User: The target is a bacterial HEPN domain-containing protein.

Target sequence: MTSEQEALIAKAERSLAAAKTLHAEKHPDFAISRLYYAMFYLAEALLLGDGLTFSRHSAVIAAFGKHFAKTARLPAEYHLFLREAQDMRNLGDYDTGATLTEADSAEQLRRADDFLQVAQRFLDDMSKR

Starting minibinder sequence: SSEERRRRLRRRIEALSREFARAYAAKKRIEAQLGEAELQKNERYQALKVQLRDVFLAIRRVYYALGETAPSFEDLEEMAERVLRRQ

Predicted complex (target, then binder):
């Protein structure tokens, strides 16, 4: 991994850690926002391995789907997880209060943690000769 | 076949959209009857909010499977509001 990819993984790890705290404090909407960013940084780190960067969130998410999910380089579910994390973050910004539950942030935590492990394994494998 | 799969997915969208509209209408009826403090305590109202969220996510999954741009939550609310006003 490059130092820039390592920095993105570190940001994902910090975002995941913050989300665990927010979830434990019963702030599922805040936790879900951090979990979206955790997954987003993972997608950026993976795309950077292909030499790709983008300034817009929508472009990052679309490129991740194109280059990793459609090609089966990663299981297609991680693109769905990222899209649903974005949808849930946007729903929280819409602010219906009781719409985002502790069960929601628990599932998003599980998904983000799974994605971190898969992304780290993929990037480690690419670093080997 | 690919065309049969696409037709099934579109029928699924139609069914989910009807469910969204029904839940939206039920939610609006409760909003017309209760003040904000009572809404927060109303179990049916809170369940309808979760149902709308779940149906929204299900609709988006079908659009993703079709490779098509999925509607936002606000788009679905506008569509459901139009249905409600026709009644």
């Amino acid at each position: 991994m490059t130092s820039e990819q390592e920095a993105l993984i570190a940001k994902a790890e910090r975002s995941l850690a913050a989300a665990k705290t927010l979830h434990a404090e019963k702030h599922p909407d805040f936790a879900i926002s951090r979990l979206y960013y955790a997954m987003f940084y993972l997608a950026e780190a993976l795309l950077l391995g292909d030499g790709l960067t983008f300034s817009r969130h929508s472009a990052v998410i679309a490129a991740f789907g194109k280059h990793f999910a459609k090609t089966a380089r990663l299981p297609a579910e991680y693109h769905l997880f990222l899209r649903e994390a974005q949808d849930m973050r946007n729903l929280g910004d819409y602010d219906t209060g009781a719409t985002l539950t502790e069960a929601d942030s628990a599932e998003q935590l599980r998904r983000a943690d799974d994605f971190l492990q898969v992304a780290q394994r993929f990037l480690d494998d690419m670093s080997k000769r | 076949s690919s065309e049969e799969r696409r037709r099934r997915l579109r029928r699924r969208i139609e069914a989910l959209s009807r469910e969204f509209a029904r839940a939206y209408a039920a939610k609006k009826r409760i909003e017309a009857q209760l003040g904000e403090a009572e809404l927060q305590k109303n179990e049916r109202y809170q369940a309808l909010k979760v149902q709308l969220r779940d149906v929204f996510l299900a609709i988006r999954r079908v659009y993703y499977a079709l490779g098509e741009t999925a509607p936002s939550f606000e788009d679905l609310e506008e569509m459901a509001e139009r249905v409600l006003r026709r009644q």

Model: All structures and binding outcomes here are predicted from modelled complexes, not measured.

User: What is the expected outcome of glutamate in place of the binder's Arg53?

Model: Probably diminished binding. Arg53, on helix 3, rests against the target's Leu91 and Thr99, hydrogen-bonds to the Thr99 backbone and forms a salt bridge with Asp104. The variant cannot be placed reliably, plausibly because glutamate turns that attraction into repulsion. The starting design remains the template, the best so far, on which each change is made.

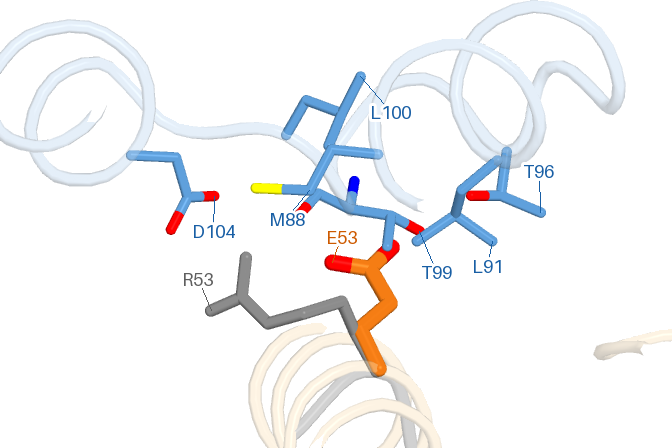
Glutamate in place of Arg53, overlaid on the earlier pose, with the old side chain gray, the new one orange and target residues, including Leu91, Thr99 and Asp104, blue. These views use one predicted model apiece and draw its polar contacts as dashes; the discussion ignores those that don't recur across predictions.

User: Would you tag lysine in place of Arg53 as better, worse or a tie?

Model: Far better, by prediction. Lysine gives up the hydrogen bond to the target's Thr99 but keeps the Asp104 salt bridge and lies against Leu91, Thr99, Leu100 and Asp104. The binder's Lys49 gains contact with the target's Ala98 and a backbone-to-backbone hydrogen bond with Thr99, which binder Val50 now also touches, while binder Phe73 leaves the target's Tyr94. The slimmer cation may let helix 3 settle against this loop. This variant becomes the template.

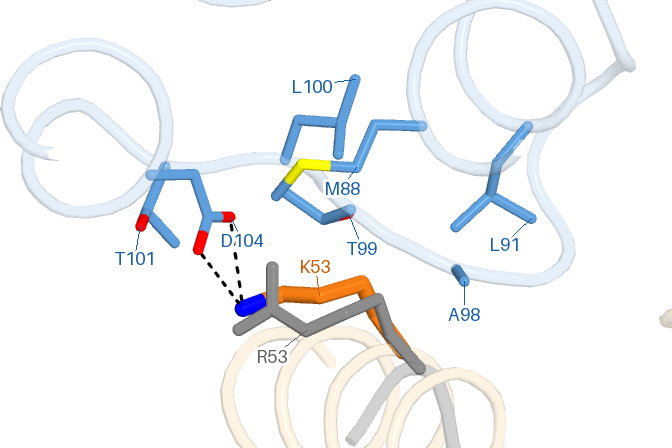
Lysine in place of Arg53, with the target's Leu91, Thr99, Leu100 and Asp104.

User: With arginine in place of Phe56, how does the binder compare with the template?

Model: It is predicted to bind far worse. Phe56, on helix 3, sits against the target's Leu91, whereas arginine only grazes Leu91 and Tyr94. Binder Lys49 loses its Ala98 contact and backbone bond with Thr99, and Lys53 fits less closely against Asp104. A charged group is probably a poor partner for leucine.

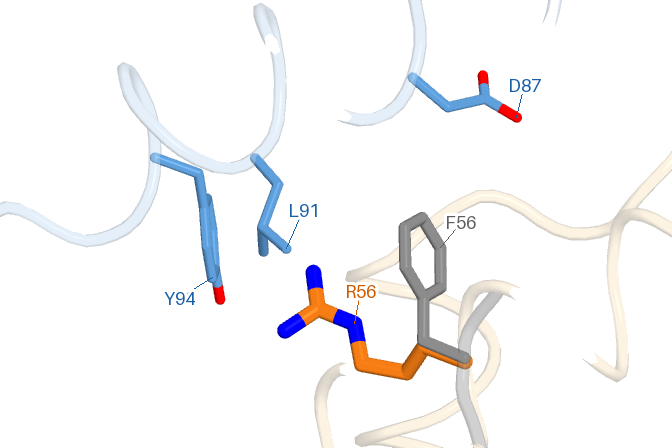
Arginine in place of Phe56, with the target's Asp87, Leu91 and Tyr94.

User: What should I expect from tyrosine in place of Lys27?

Model: Probably weaker binding. Lys27, on helix 1, just brushes the target's Gly97, and tyrosine makes fuller contact there. The contacts do not explain the decline, but they show that touching more of the target need not help.

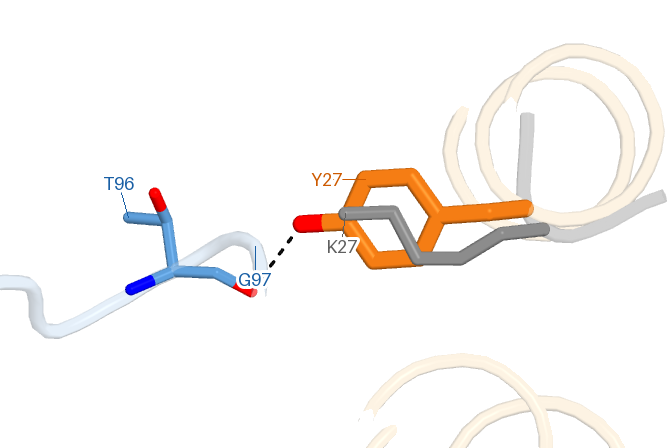
Tyrosine in place of Lys27, with the target's Thr96 and Gly97.

User: Better, worse or tie for tyrosine in place of Phe56?

Model: A predicted tie. Tyrosine keeps the contact with the target's Leu91 and also reaches Asp87. The shared aromatic ring seems to do the work, with the hydroxyl merely tolerated. The template keeps phenylalanine.

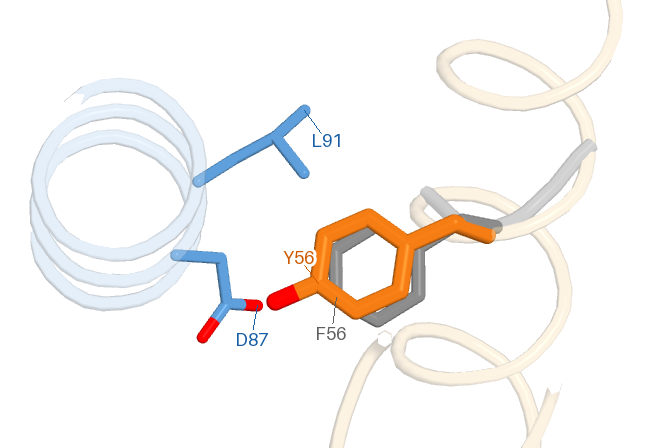
Tyrosine in place of Phe56, with the target's Asp87 and Leu91.

User: How does asparagine in place of Lys53 compare with the template?

Model: Its predicted binding is far worse. The modelled complex becomes uncertain, so there are no dependable new contacts to read. Short, neutral asparagine cannot form a salt bridge with the target's Asp104 and has less hydrocarbon to lay along Leu91. Together with the glutamate result, this suggests the position needs a long, positive side chain.

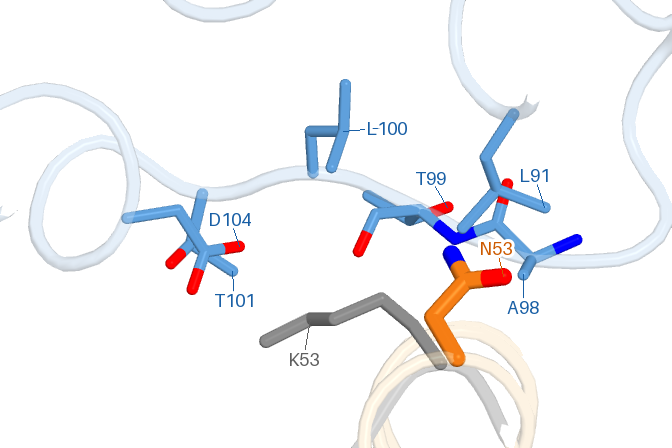
Asparagine in place of Lys53, overlaid on the earlier pose, with the target's Leu91, Thr99, Leu100 and Asp104.

User: What is the likely outcome of tyrosine in place of Lys49?

Model: Probably much diminished binding. Lys49, on helix 3, runs along the target's Gly97, Ala98 and Thr99, hydrogen-bonding to the backbone at Thr96 and Thr99. With tyrosine, no convincing arrangement emerges. A bulky ring presumably cannot follow this loop as flexible lysine does.

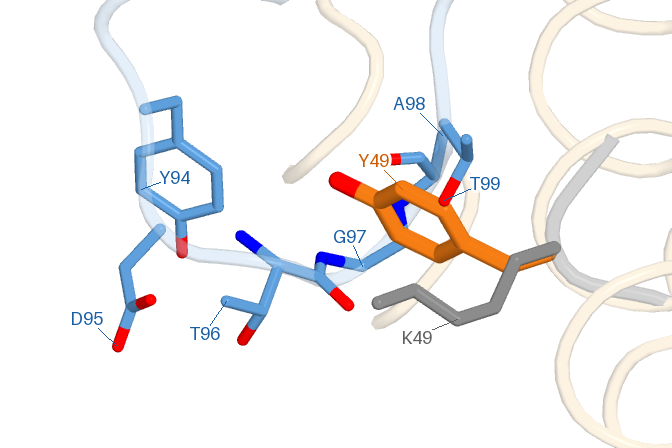
Tyrosine in place of Lys49, overlaid on the earlier pose, with the target's loop residues Thr96 to Thr99.

User: Which tag fits tyrosine in place of Arg60?

Model: Worse, and by a wide predicted margin. Arg60, on helix 3, lies against the target's Asp87 and forms a salt bridge with it. The variant's position on the target is unresolved, likely because neutral tyrosine cannot replace that charge pairing.

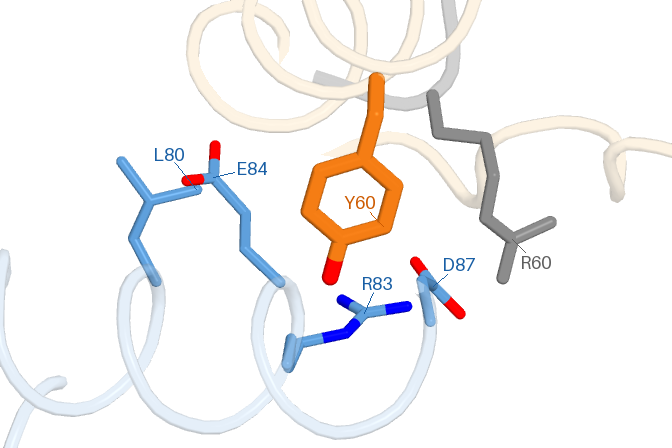
Tyrosine in place of Arg60, with the target's Leu80, Arg83, Glu84 and Asp87.

User: With glycine in place of Arg61, how does the binder fare against the template?

Model: It is expected to bind far worse. Arg61, on helix 3, forms a salt bridge with the target's Glu84, despite sitting near the like-charged Arg111. The glycine variant finds no reliable binding position. Glycine removes the charge and may also loosen the helix, and this change cannot separate those effects.

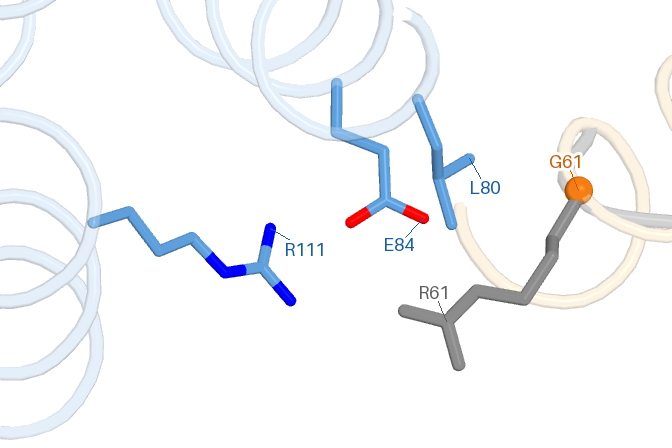
Glycine in place of Arg61, overlaid on the earlier pose, with the target's Leu80, Glu84 and Arg111.

User: What outcome is expected for leucine in place of Glu74?

Model: Probably unchanged binding. Glu74, on helix 4, touches the target's Tyr94, while leucine makes no lasting contact. That interaction appears dispensable, though the template keeps glutamate.

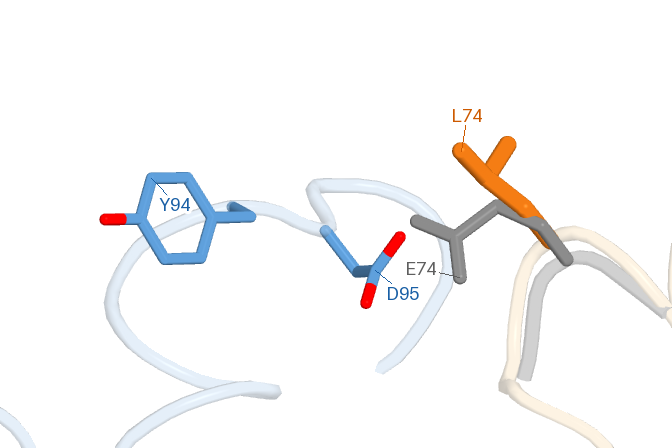
Leucine in place of Glu74, with the target's Tyr94 and Asp95.

User: How would you tag aspartate in place of Arg60?

Model: Far worse, as predicted binding goes. Where arginine pairs with the target's Asp87, the variant offers another negative charge, and its placement becomes doubtful. Repulsion may contribute, but neutral tyrosine also fares badly, so the lost salt bridge is the likely common cause.

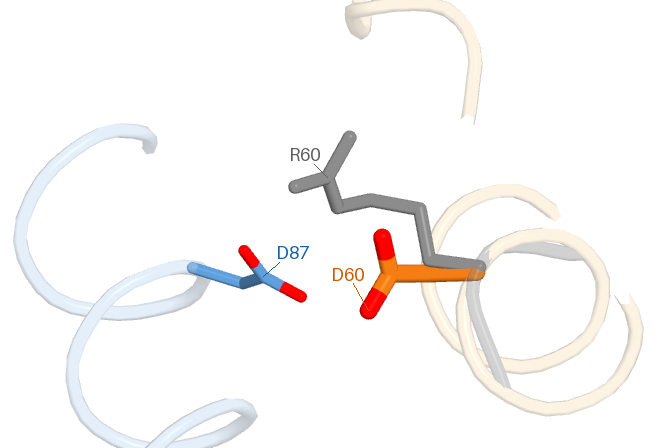
Aspartate in place of Arg60, overlaid on the earlier pose, with the target's Asp87.

User: How does lysine in place of Tyr64 measure up to the template?

Model: It is predicted to bind much more weakly. Tyr64, on helix 3, leans on the target's Arg83 and hydrogen-bonds to Asp87. The lysine variant yields no trustworthy complex. Lysine could in principle pair with Asp87, but it lacks the flat ring and would bring positive charge near Arg83.

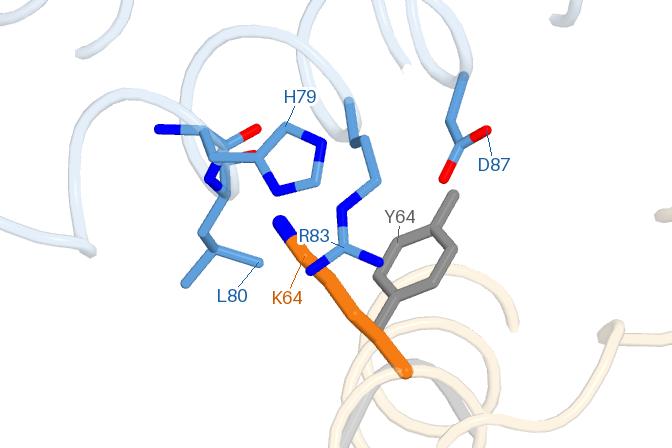
Lysine in place of Tyr64, overlaid on the earlier pose, with the target's Leu80, Arg83 and Asp87.

User: What is the expected result of glutamate in place of Gly67?

Model: Probably improved binding. Gly67, in a binder loop, has no lasting contact with the target, while glutamate just reaches the target's Lys70. Their opposite charges may help, but no salt bridge appears, and so light a touch leaves the explanation uncertain. This variant becomes the template, carrying both Lys53 and Glu67.

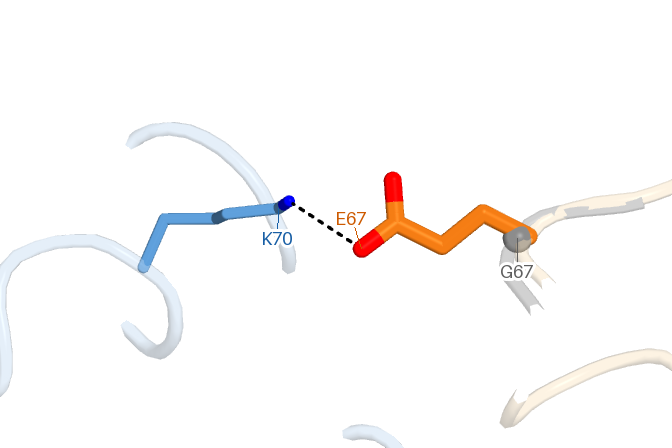
Glutamate in place of Gly67, with the target's Lys70.

User: Is serine in place of Arg61 better, worse or a tie?

Model: Far worse in the prediction. Serine still hydrogen-bonds to the target's Glu84, but the salt bridge is gone, as is a hydrogen bond that binder Lys27 makes to the target's Gly97 backbone in this template. A neutral hydrogen bond seems a poor substitute for the charge pair.

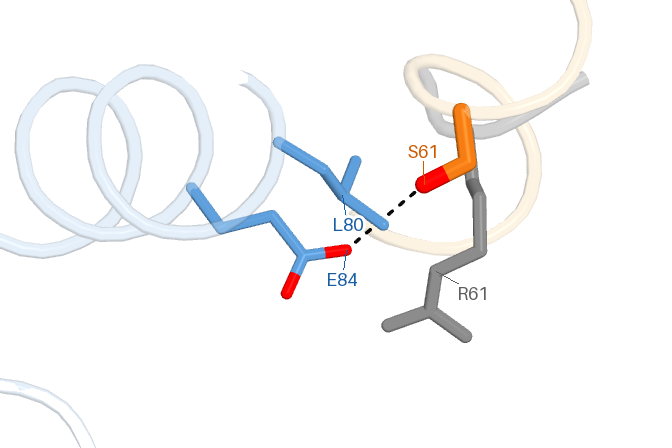
Serine in place of Arg61, with the target's Leu80 and Glu84.

User: With leucine in place of Phe56, where does the binder stand against the template?

Model: Its modelled binding is far worse. Leucine scarcely reaches the target's Leu91. Binder Phe73 gains contact with the target's Asn90, but Lys27 loses its bond to Gly97, and Lys49 slips off Gly97 and Ala98. Since tyrosine is tolerated and arginine is not, the position seems to need an aromatic ring, beyond simple hydrophobicity.

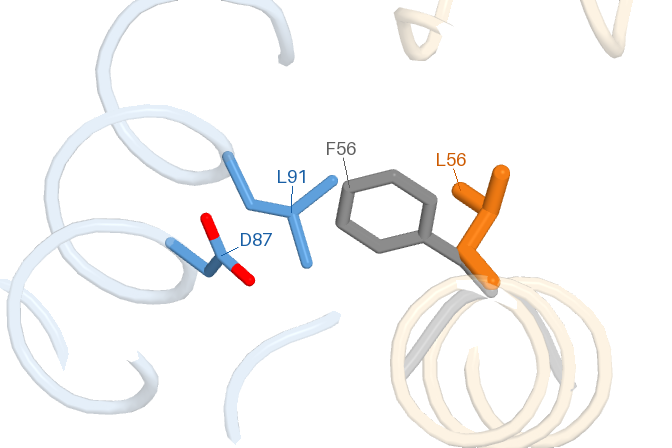
Leucine in place of Phe56, with the target's Asp87 and Leu91.

User: What should follow from valine in place of Tyr64?

Model: Probably a large loss of binding. In this template, Tyr64 touches the target's Leu80 as well as Arg83 and hydrogen-bonds to Asp87. The valine variant has no well-defined place on the target. Short and without a hydroxyl, valine probably cannot span those partners.

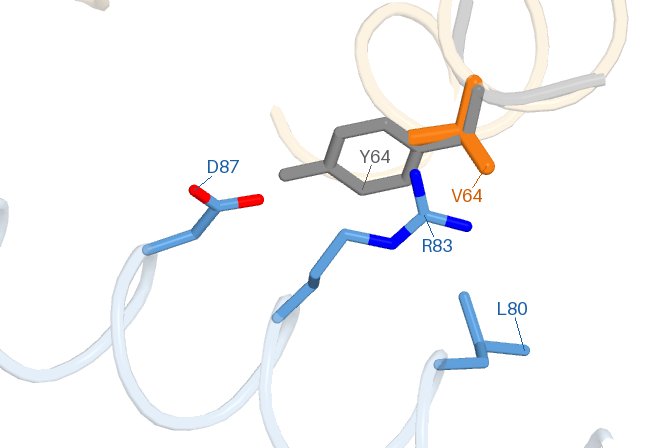
Valine in place of Tyr64, overlaid on the earlier pose, with the target's Leu80, Arg83 and Asp87.

User: What tag goes with phenylalanine in place of Tyr45?

Model: A tie, by prediction. Neither residue at this helix 3 position makes steady contact with the target, so the hydroxyl appears to matter little. The template keeps tyrosine.

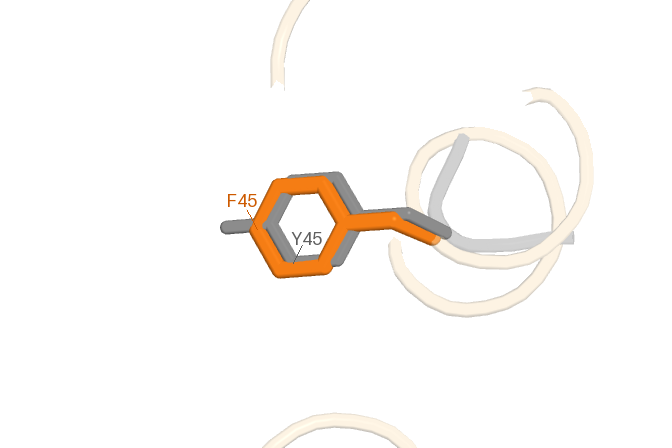
Phenylalanine in place of Tyr45, with no target residue close enough to be drawn.

User: How does tyrosine in place of Arg61 compare with the template?

Model: It is expected to bind far worse. Tyrosine settles against the target's Leu80 but gives up the Glu84 salt bridge. Binder Tyr64 loses its own Leu80 contact, and Lys27 its bond to Gly97. Glycine, serine and tyrosine differ greatly in size yet all fare badly, which points to the missing positive charge.

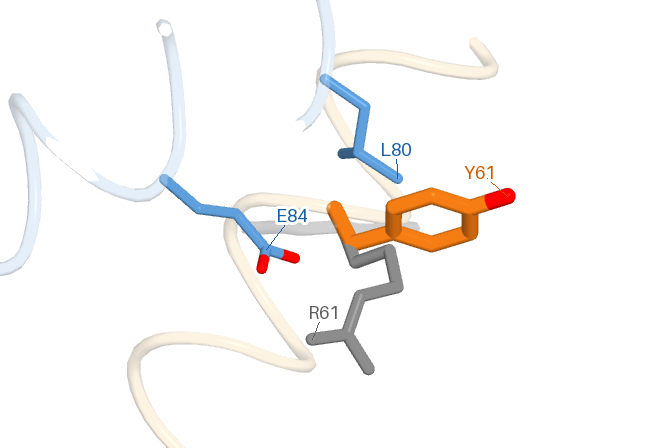
Tyrosine in place of Arg61, with the target's Leu80 and Glu84.

User: What is the expected outcome of alanine in place of Tyr64?

Model: Probably greatly diminished binding. Alanine only skims the target's Arg83, losing the Leu80 contact and the Asp87 hydrogen bond. Binder Arg61 is no longer close to the target's Arg111, but any relief from repulsion does not compensate. As with lysine and valine, losing the ring and its hydroxyl seems costly.

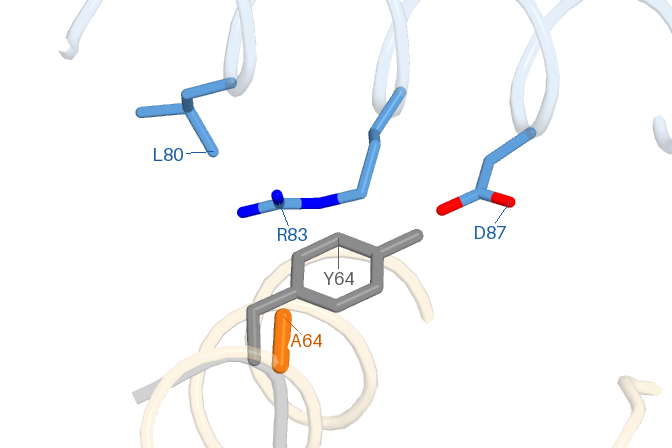
Alanine in place of Tyr64, with the target's Leu80, Arg83 and Asp87.

User: Which design is best overall?

Model: The one with lysine in place of Arg53 and glutamate in place of Gly67. It is predicted to bind far better than the starting design, with a confidently modelled interface.

Its sequence: SSEERRRRLRRRIEALSREFARAYAAKKRIEAQLGEAELQKNERYQALKVQLKDVFLAIRRVYYALEETAPSFEDLEEMAERVLRRQ

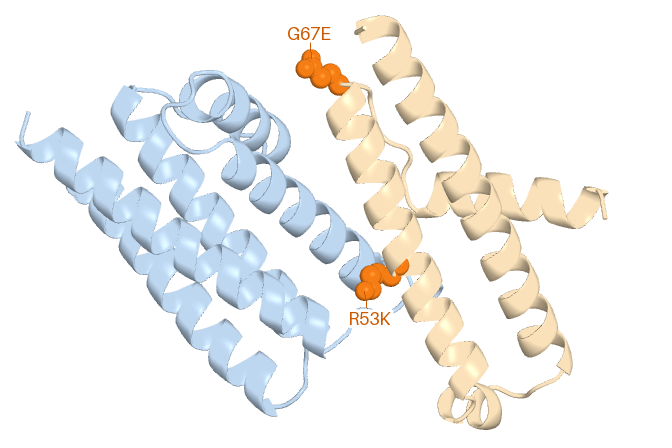
The whole final complex, with the target pale blue, the binder pale orange and the side chains that differ from the start as orange spheres.

User: What does this target want from a binder?

Model: The predictions favor a helix presenting long, positive side chains to the target's acidic residues: Lys53 to Asp104, Arg60 to Asp87 and Arg61 to Glu84. At binder position 53, lysine does better than arginine.

They also favor phenylalanine or tyrosine at binder position 56, against the target's Leu91, and tyrosine at 64, spanning the target's Leu80, Arg83 and Asp87. The target's loop from Thr96 to Thr99 appears to suit flexible lysines at binder positions 49 and 27 that hydrogen-bond to its backbone. Glutamate at 67, near the target's Lys70, is favored for less certain reasons, while binder positions 45 and 74 tolerate the changes tried.

The predictions argue against neutralizing or reversing the salt-bridging charges, replacing the rings at 56 and 64 with nonaromatic side chains, and putting tyrosine at 27 or 49.